# Reading a minibinder's interface with a DUF1491 protein

A methionine on one of the target's strands lies at the heart of this site, with a helix running alongside and charged residues around the rim. The target is a DUF1491 domain-containing protein from Rhodospirillales, and its partner is a helical minibinder of 83 residues.

Target sequence: MTDVPRLKSRLVVQALIRRAEVAGLSALVMRKGDEDAGGIMLVVDRFAAGSRLFDRVRDGAGRLVWAAADGGAPLDPPALAERLERAARRDPDLWLVAVEDPRGLFDPLAAD

Starting binder sequence: MKEFLEFIKEMHKKIDEAKNANDVDFAIKLLGMVLRMFVAAAEEAGDEKAVKEFKKKAKELMKYGKEVLKEKEKEDAAEELNQ

Computed backbone of the complex, before any changes:
């Protein structure tokens, strides 16, 4: 059993951005959330191939991991805009972070 | 083109309806990200005319959004002083 200490959301976001930048990818905070406990949604933007969304969630062991949102289907431009706006409206504390990954080098599910 | 123009109209509305600088900033960043997706799809289709039109309309809205952002930043600062 692993009961991982809770990191502040701002630090998780900073680490995510650094990880993307080390991989040579552009990353940015689309919308700041609550620095302490805000949820985090990650957009992996592959441009013409669409964008996929990931939620930071706890697994069965209580560890924070990334999970594909909405079944993992890529979203086209209008669907992405509507989905992000809905997420932001429903959760004022939510961080939205985007990583531009046209070559498919960044896999949130592979590491944490 | 129809989906893009609907997107631009919706983004303009969101900038106008934004209550604070953070919401305007989000709208500007969303506009930029989704624009790049539209442009990439048009480039794959070889539709150079659409690429130019998408960039032109988004640039105009982006300029407007940045002006609104500056106004909202002033309003947010003034509210902090009054509290």
């Amino acid at each position: 059993m692993t009961d991982v200490p809770r990191l502040k959301s701002r630090l998780v976001v900073q680490a995510l951005i650094r990880r993307a930048e080390v991989a040579g990818l552009s990353a940015l905070v689309m919308r700041k959330g609550d620095e302490d406990a805000g949820g985090i949604m990650l957009v992996v933007d592959r441009f013409a191939a669409g964008s996929r969304l990931f939620d930071r969630v706890r697994d069965g062991a209580g560890r924070l991991v990334w999970a594909a949102a909405d079944g993992g289907a890529p979203l086209d431009p209008p669907a992405l805009a509507e989905r992000l706006e809905r997420a932001a409206r429903r959760d004022p504390d939510l961080w939205l972070v985007a990583v531009e990954d046209p070559r498919g080098l960044f896999d949130p599910l592979a590491a944490d | 083109m129809k989906e893009f123009l609907e997107f631009i109209k919706e983004m303009h509305k969101k900038i106008d309806e934004a209550k604070n600088a953070n919401d305007v900033d989000f709208a500007i960043k969303l506009l930029g990200m989704v624009l790049r997706m539209f442009v990439a799809a048009a480039e794959e289709a070889g539709d150079e005319k659409a690429v130019k039109e998408f960039k032109k309309k988004a640039k105009e809205l982006m300029k407007y959004g940045k002006e609104v952002l500056k106004e909202k930043e002033k309003e947010d600062a003034a509210e902090e002083l009054n509290q």

The binder lays its second helix across that methionine, target M30, while its first helix touches the target's helix. Every structure and binding outcome here comes from computation, not experiment. Each mutant is made from the best design so far, called the working design, and compared with it.

## F26Q

Is the F26Q mutant predicted to bind more strongly than the working design?

Prediction: No, far more weakly. Binder F26, on helix 2, sits in a pocket between the target's strands (M30, R31, L96) and helix (L84, E85, A88). Glutamine keeps only the contact with R31, and binder L30 also loses target L84. A polar amide is probably a poor substitute for the flat, nonpolar ring.

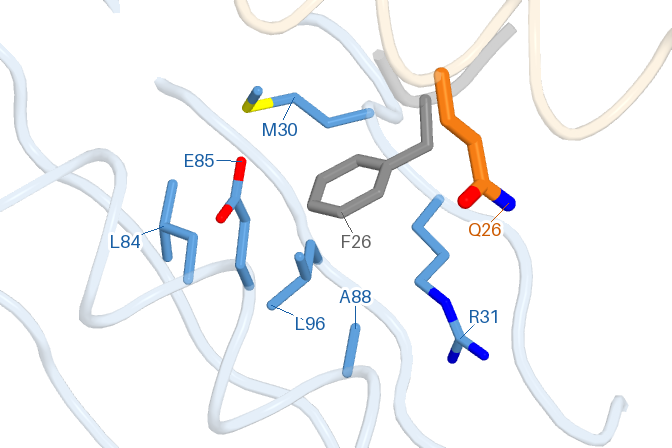
F26Q, with the old side chain in gray, the new one in orange and target M30, R31, L84, E85, A88 and L96 in blue. The close-ups each come from a single predicted structure, whose polar contacts are dashed; some don't hold up in repeat predictions, and the text doesn't count them.

## F26K and M37T

What do F26K and M37T do to predicted affinity for the target?

Prediction: They reduce it sharply. Both swap a nonpolar side chain for a polar one, in the pocket and farther along helix 2, where binder M37 meets target D45, G50, S51, D76, P77 and L80. The mutant cannot be placed reliably on the target, so its contacts are unknown, as is each mutation's share of the loss.

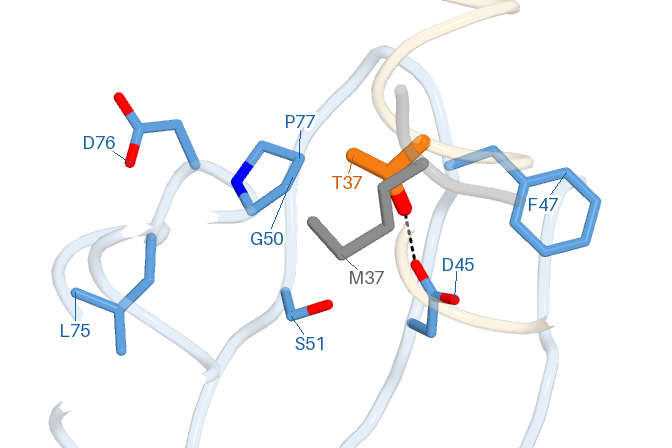
M37T beside target D45, F47, G50, S51, D76 and P77.

## K14L

A quick question: is K14L expected to make the binder hold the target better?

Prediction: Yes, binding goes up. Binder K14, on helix 1, forms a salt bridge with target E85 but also sits near the positive charge of target R89. Leucine gives up the bridge and still rests against E85, although binder L30 no longer does. Relief from charge repulsion may outweigh these losses. K14L joins the working design.

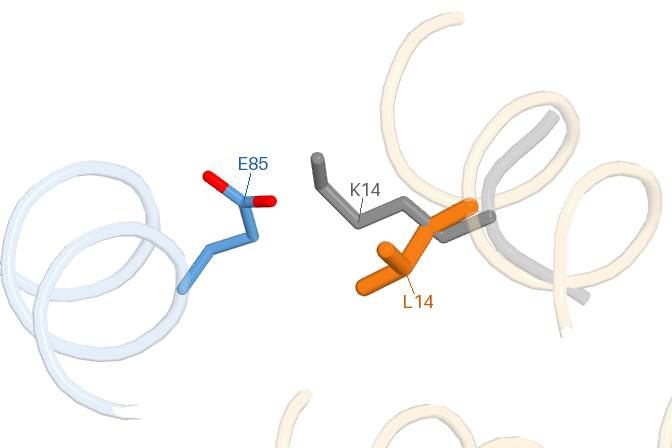
K14L next to target E85.

## L35T and R36K

Is the mutant with L35T and R36K modelled as a stronger binder than the working design?

Prediction: Yes, stronger. Binder K36 keeps the salt bridge that arginine makes with target E100 and adds contact with target F47, while binder M37 loses target S51. Binder position 35 has no lasting contact as either leucine or threonine. The new packing may help, but neither mutation can take sole credit. Both are carried forward.

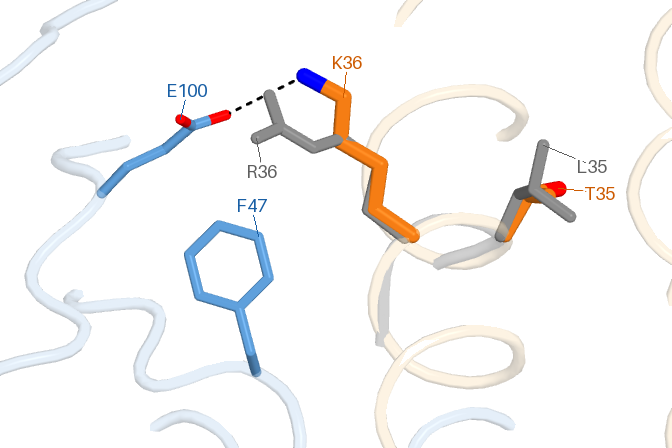
R36K and L35T, with target F47 and E100.

## N22I and K36R

What happens to computed affinity with N22I and K36R?

Prediction: It stays about the same. Binder N22 only grazes target R31 and K32, and isoleucine makes no persistent contact. Arginine at binder position 36 keeps the bridge to target E100 but loses F47, which casts doubt on that packing as the source of the previous gain. The working design retains N22 and K36.

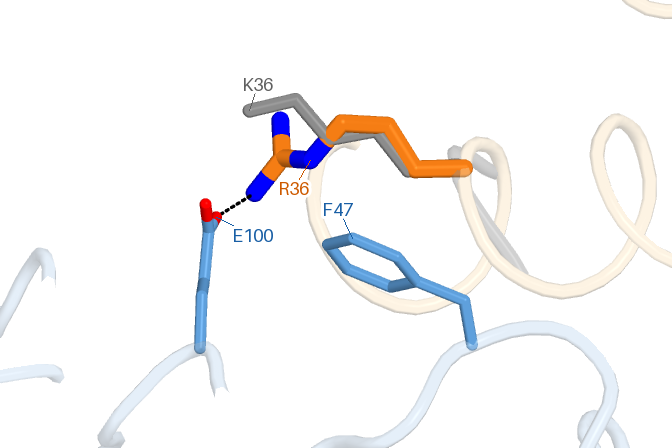
K36R beside target F47 and E100.

## F26L

Does F26L improve predicted binding?

Prediction: No, binding is much worse. Of the target residues lining the pocket, leucine reaches only R31, and binder L30 loses target A81. Leucine is nonpolar, yet it sheds the same pocket contacts as glutamine. This suggests that the ring's size and shape matter along with its oily character.

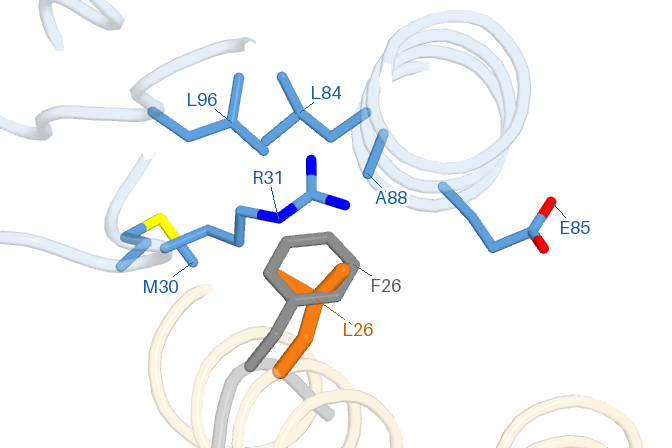
F26L among target M30, R31, L84, E85, A88 and L96.

## F26D and L30P

Is the mutant carrying F26D and L30P expected to bind more tightly than the working design?

Prediction: No, far less tightly, and it has no dependable modelled position on the target. Aspartate offers a short, charged side chain to a largely nonpolar pocket. Proline replaces binder L30, which touches target M30, A81 and L84, and may distort helix 2 because it cannot donate a backbone hydrogen bond. Either mutation could be costly.

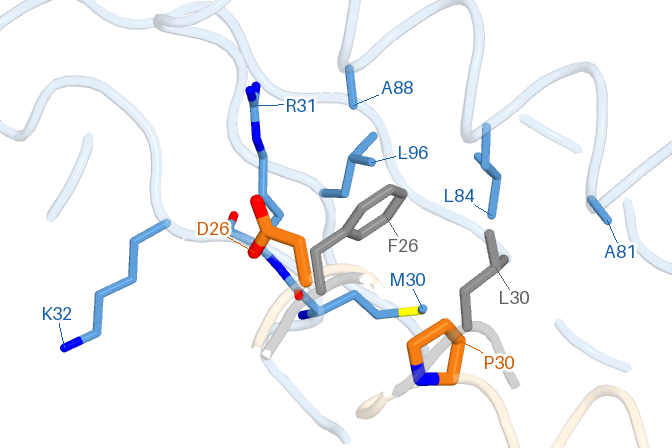
F26D and L30P overlaid on the earlier design's pose, with target M30, R31, A81, L84, A88 and L96.

## F38D

It may be a basic question, but what does F38D do to predicted affinity?

Prediction: It reduces it. Binder F38 lies against P77 and P78 at the start of the target's helix. Aspartate keeps only P77, although binder M33 gains contact with target V43. Aromatic rings often stack well on prolines, and a small charged group probably cannot cover the pair as effectively.

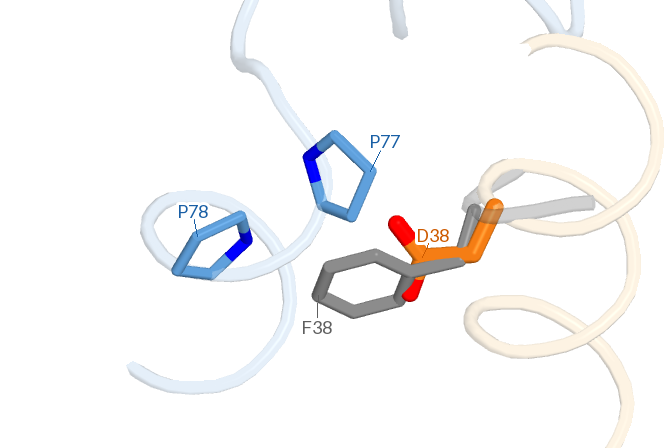
F38D beside target P77 and P78.

## V34W and K36Y

Do V34W and K36Y give better modelled binding?

Prediction: No, it is far worse. Binder V34 fits against target P77 and A81, and binder K36 pairs with target E100. Tryptophan may be too bulky for valine's space, and tyrosine cannot form the salt bridge. With no trustworthy arrangement of the complex, both explanations remain tentative.

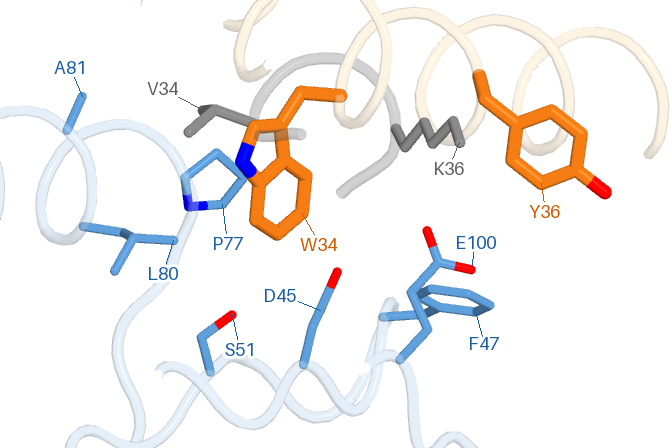
V34W and K36Y, with target D45, F47, P77, L80, A81 and E100.

## M33R and M37N

Is the mutant with M33R and M37N a stronger predicted binder than the working design?

Prediction: No, weaker. Binder R33 keeps target M30 and adds salt bridges to D45 and E100, while binder N37 hydrogen-bonds to target D45 and S51 and touches F47 and P77. Both positions lose target L80, which binder V34 picks up, and binder L30 loses target A81. The new polar bonds may not repay the cost of shedding water and giving up methionine's packing.

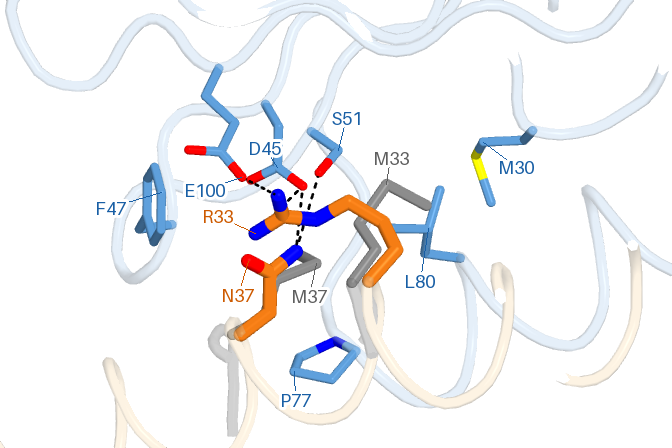
M33R and M37N among target M30, D45, F47, S51, P77, L80 and E100.

## E3A

How does E3A affect computed affinity?

Prediction: It leaves it essentially alone. Binder position 3, on helix 1, only brushes target P78, whether it holds glutamate or alanine. A side chain so far toward the edge probably contributes little. The working design keeps E3.

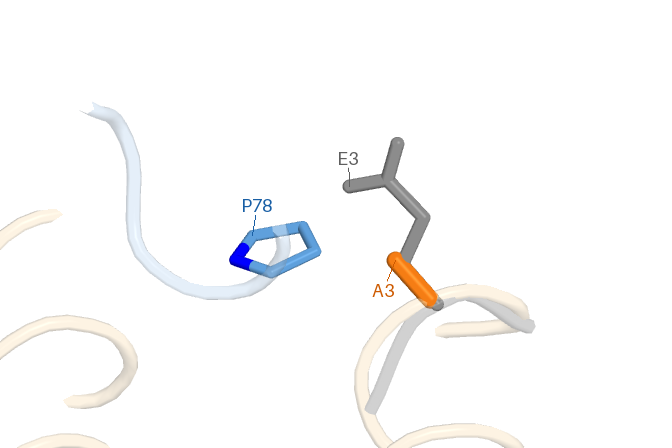
E3A near target P78.

## V24A and A40R

Are V24A and A40R expected to help the binder hold its target?

Prediction: Yes, binding goes up. Binder A40 touches target F47 and A48, whereas arginine keeps F47 and forms a salt bridge with target D45. Binder M33 loses target L80, and binder M37 loses target G50. Binder position 24 has no regular contact before or after. The bridge is a plausible contributor, but the mutations arrive together, and both enter the working design.

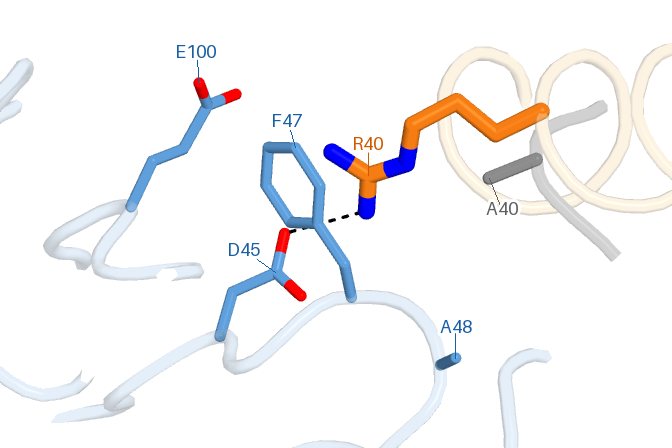
A40R with target D45, F47, A48 and E100.

## F26Y and K29R

Is the mutant with F26Y and K29R predicted to outdo the working design?

Prediction: No, it binds more weakly. Binder Y26 keeps target R31, A88 and L96 and hydrogen-bonds to E85, but both it and binder L30 lose target L84. Binder R29 preserves lysine's contact with target M30 and its hydrogen bond to the backbone of target V29, yet loses L28. Even these conservative mutations seem to disturb a close fit, though their effects cannot be separated.

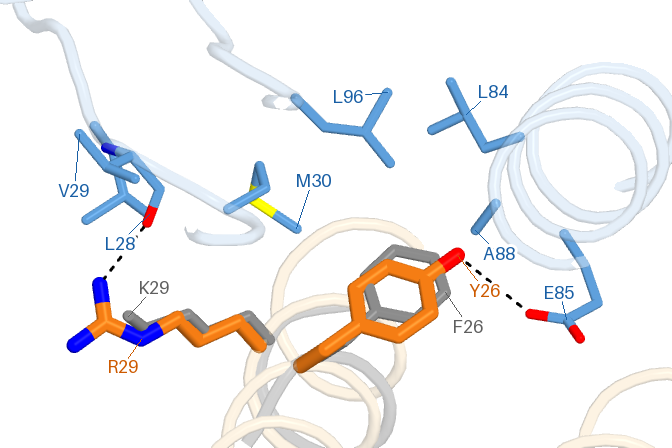
F26Y and K29R beside target L28, V29, M30, L84, E85, A88 and L96.

## F26E and M37Q

What do F26E and M37Q do to modelled affinity?

Prediction: They reduce it greatly, and no convincing bound arrangement emerges. Glutamate would bring a negative charge into the pocket near target E85. Glutamine would put a polar amide where binder M37 meets target D45, P77 and L80. Losing nonpolar packing at both places is a likely cause.

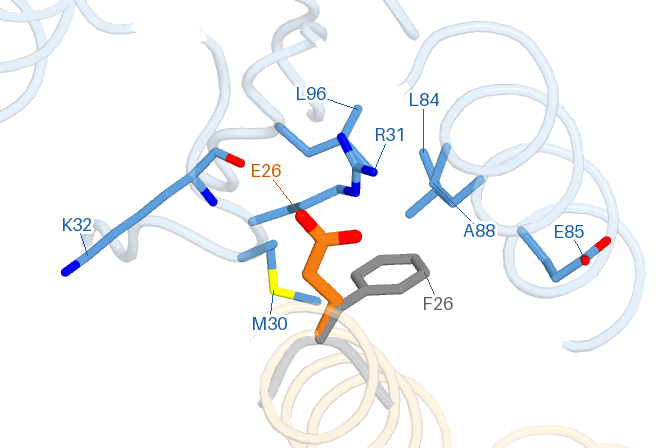
F26E overlaid on the earlier design's pose, with target M30, R31, L84, E85, A88 and L96.

## F26W and K29F

Do F26W and K29F make for better computed binding?

Prediction: No, binding is much worse. The mutant's placement is too uncertain to read contacts from. Tryptophan is aromatic, but its double ring may overfill the pocket. Phenylalanine at binder position 29 cannot make lysine's hydrogen bond to the backbone of target V29, so either mutation could be responsible.

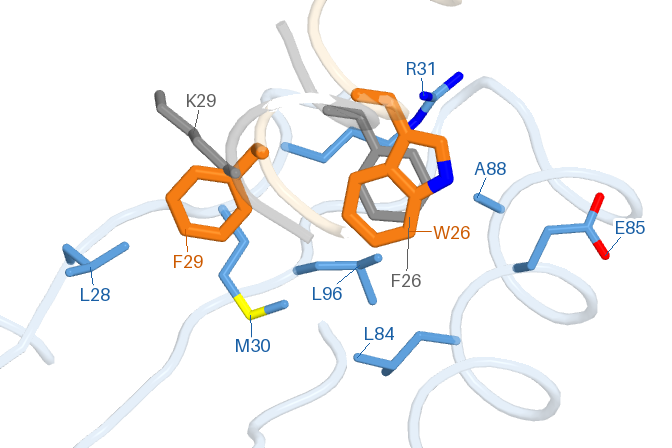
F26W and K29F, with target L28, M30, R31, L84, E85, A88 and L96.

## N22H and R40A

Is the mutant with N22H and R40A expected to be a stronger binder than the working design?

Prediction: No, about equivalent. In the working design, binder N22 hydrogen-bonds to the backbone of target K32. Histidine keeps that bond and adds contact with target R31. Binder A40 gives up the bridge to target D45 but touches F47 and A48, while binder K36 regains target F47 and binder M37 regains target G50. These gains may offset the lost bridge. Neither mutation is kept.

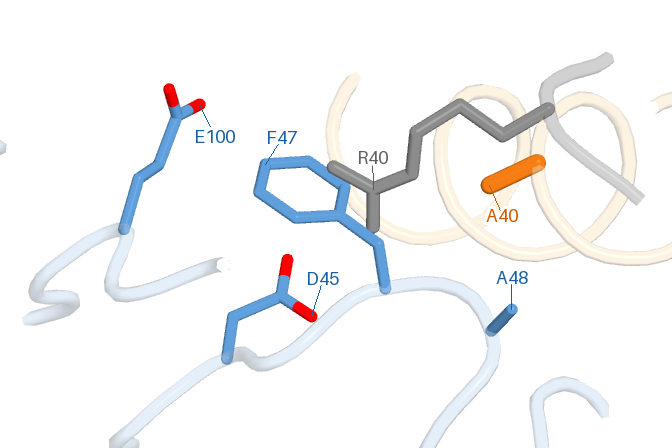
R40A beside target D45, F47, A48 and E100.

## M37K and L81A

What is the predicted effect of M37K and L81A on affinity?

Prediction: Affinity falls. Binder K37 keeps methionine's contacts with target D45, P77 and L80 and adds a salt bridge to D45. Binder M33 regains target L80, and binder K29 loses target L28. Binder position 81, on helix 3, has no sustained contact either way. The contacts do not readily explain the drop. Partly burying a charge, or loosening the binder's own fold, might account for it.

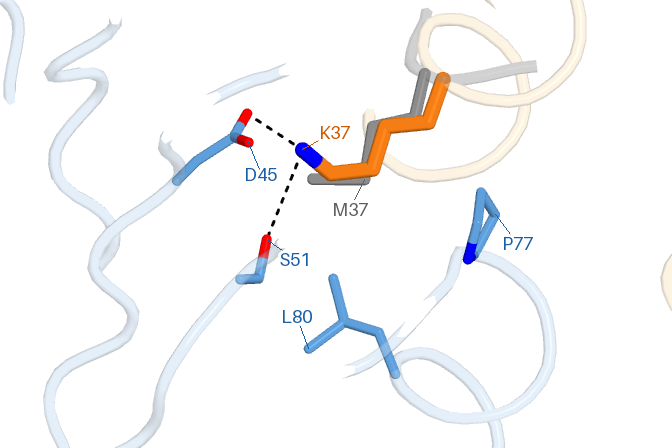
M37K among target D45, S51, P77 and L80.

## N22H

Does N22H on its own improve modelled binding?

Prediction: No, binding stays about the same. Histidine again bonds to the backbone of target K32 and touches R31, while binder K29 loses target L28. Since N22H fares similarly with and without R40A, binder R40 appears dispensable, at least alongside histidine. The working design keeps N22.

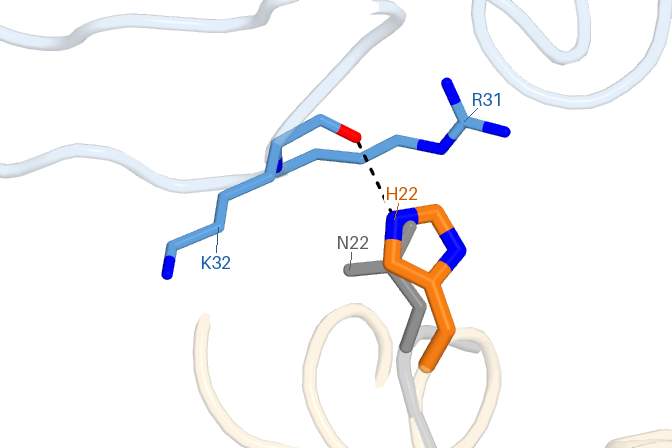
N22H next to target R31 and K32.

## N22D and K29L

Is the mutant with N22D and K29L computed to bind more strongly than the working design?

Prediction: No, more weakly. Binder D22 loses the hydrogen bond to the backbone of target K32. Binder L29 still touches target M30, but loses both L28 and the hydrogen bond to the backbone of target V29. Removing two links to the target's backbone probably loosens this edge, though neither mutation is tested alone.

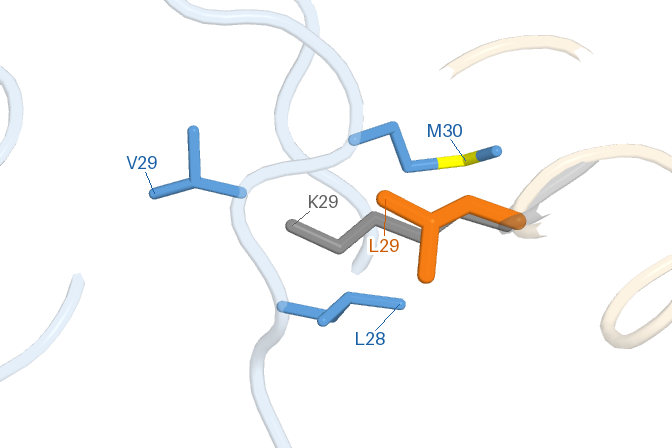
K29L beside target L28, V29 and M30.

## K14L, V24A, L35T, R36K and A40R together

The best design overall carries these five mutations. It is predicted to bind far better than the starting design, and its interface is modelled with confidence.

Final binder sequence: MKEFLEFIKEMHKLIDEAKNANDADFAIKLLGMVTKMFVRAAEEAGDEKAVKEFKKKAKELMKYGKEVLKEKEKEDAAEELNQ

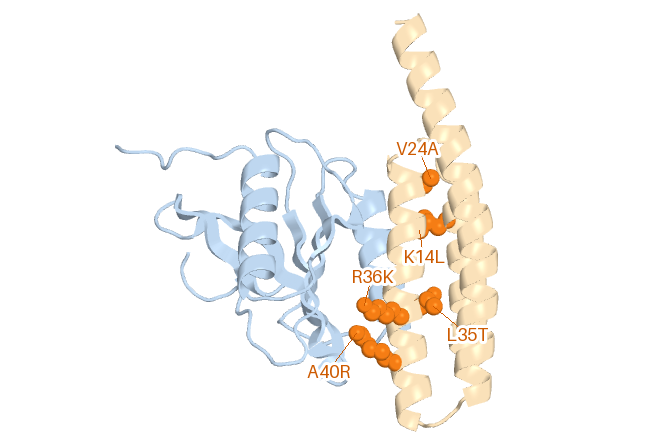
The whole final complex, with the target in pale blue, the binder in pale orange and the side chains that differ from the start as orange spheres.

## What this target wants from a binder

Above all, the predictions favor phenylalanine at binder position 26, set among target R31, L84, E85, A88 and L96. Every mutant that replaces it fares worse, although only glutamine and leucine are tested alone. They also favor a nonpolar stripe along helix 2: binder L30 and M33 on target M30, a compact binder V34 on target P77 and A81, binder M37 reaching target L80, and the ring of binder F38 over target P77 and P78.

Around the stripe, the favored design has binder K29 and N22 hydrogen-bonding to the target's backbone, with histidine tolerated at position 22. Positive side chains at binder positions 36 and 40 face target E100 and D45, though the individual value of those bridges is unproven. At binder position 14, near target R89, leucine is preferred to lysine.

The predictions argue against polar or charged replacements in the stripe, even when they add salt bridges. On the less direct evidence of paired mutations, they also discourage proline within helix 2, tryptophan in closely fitted positions and the loss of hydrogen bonds to the target's backbone.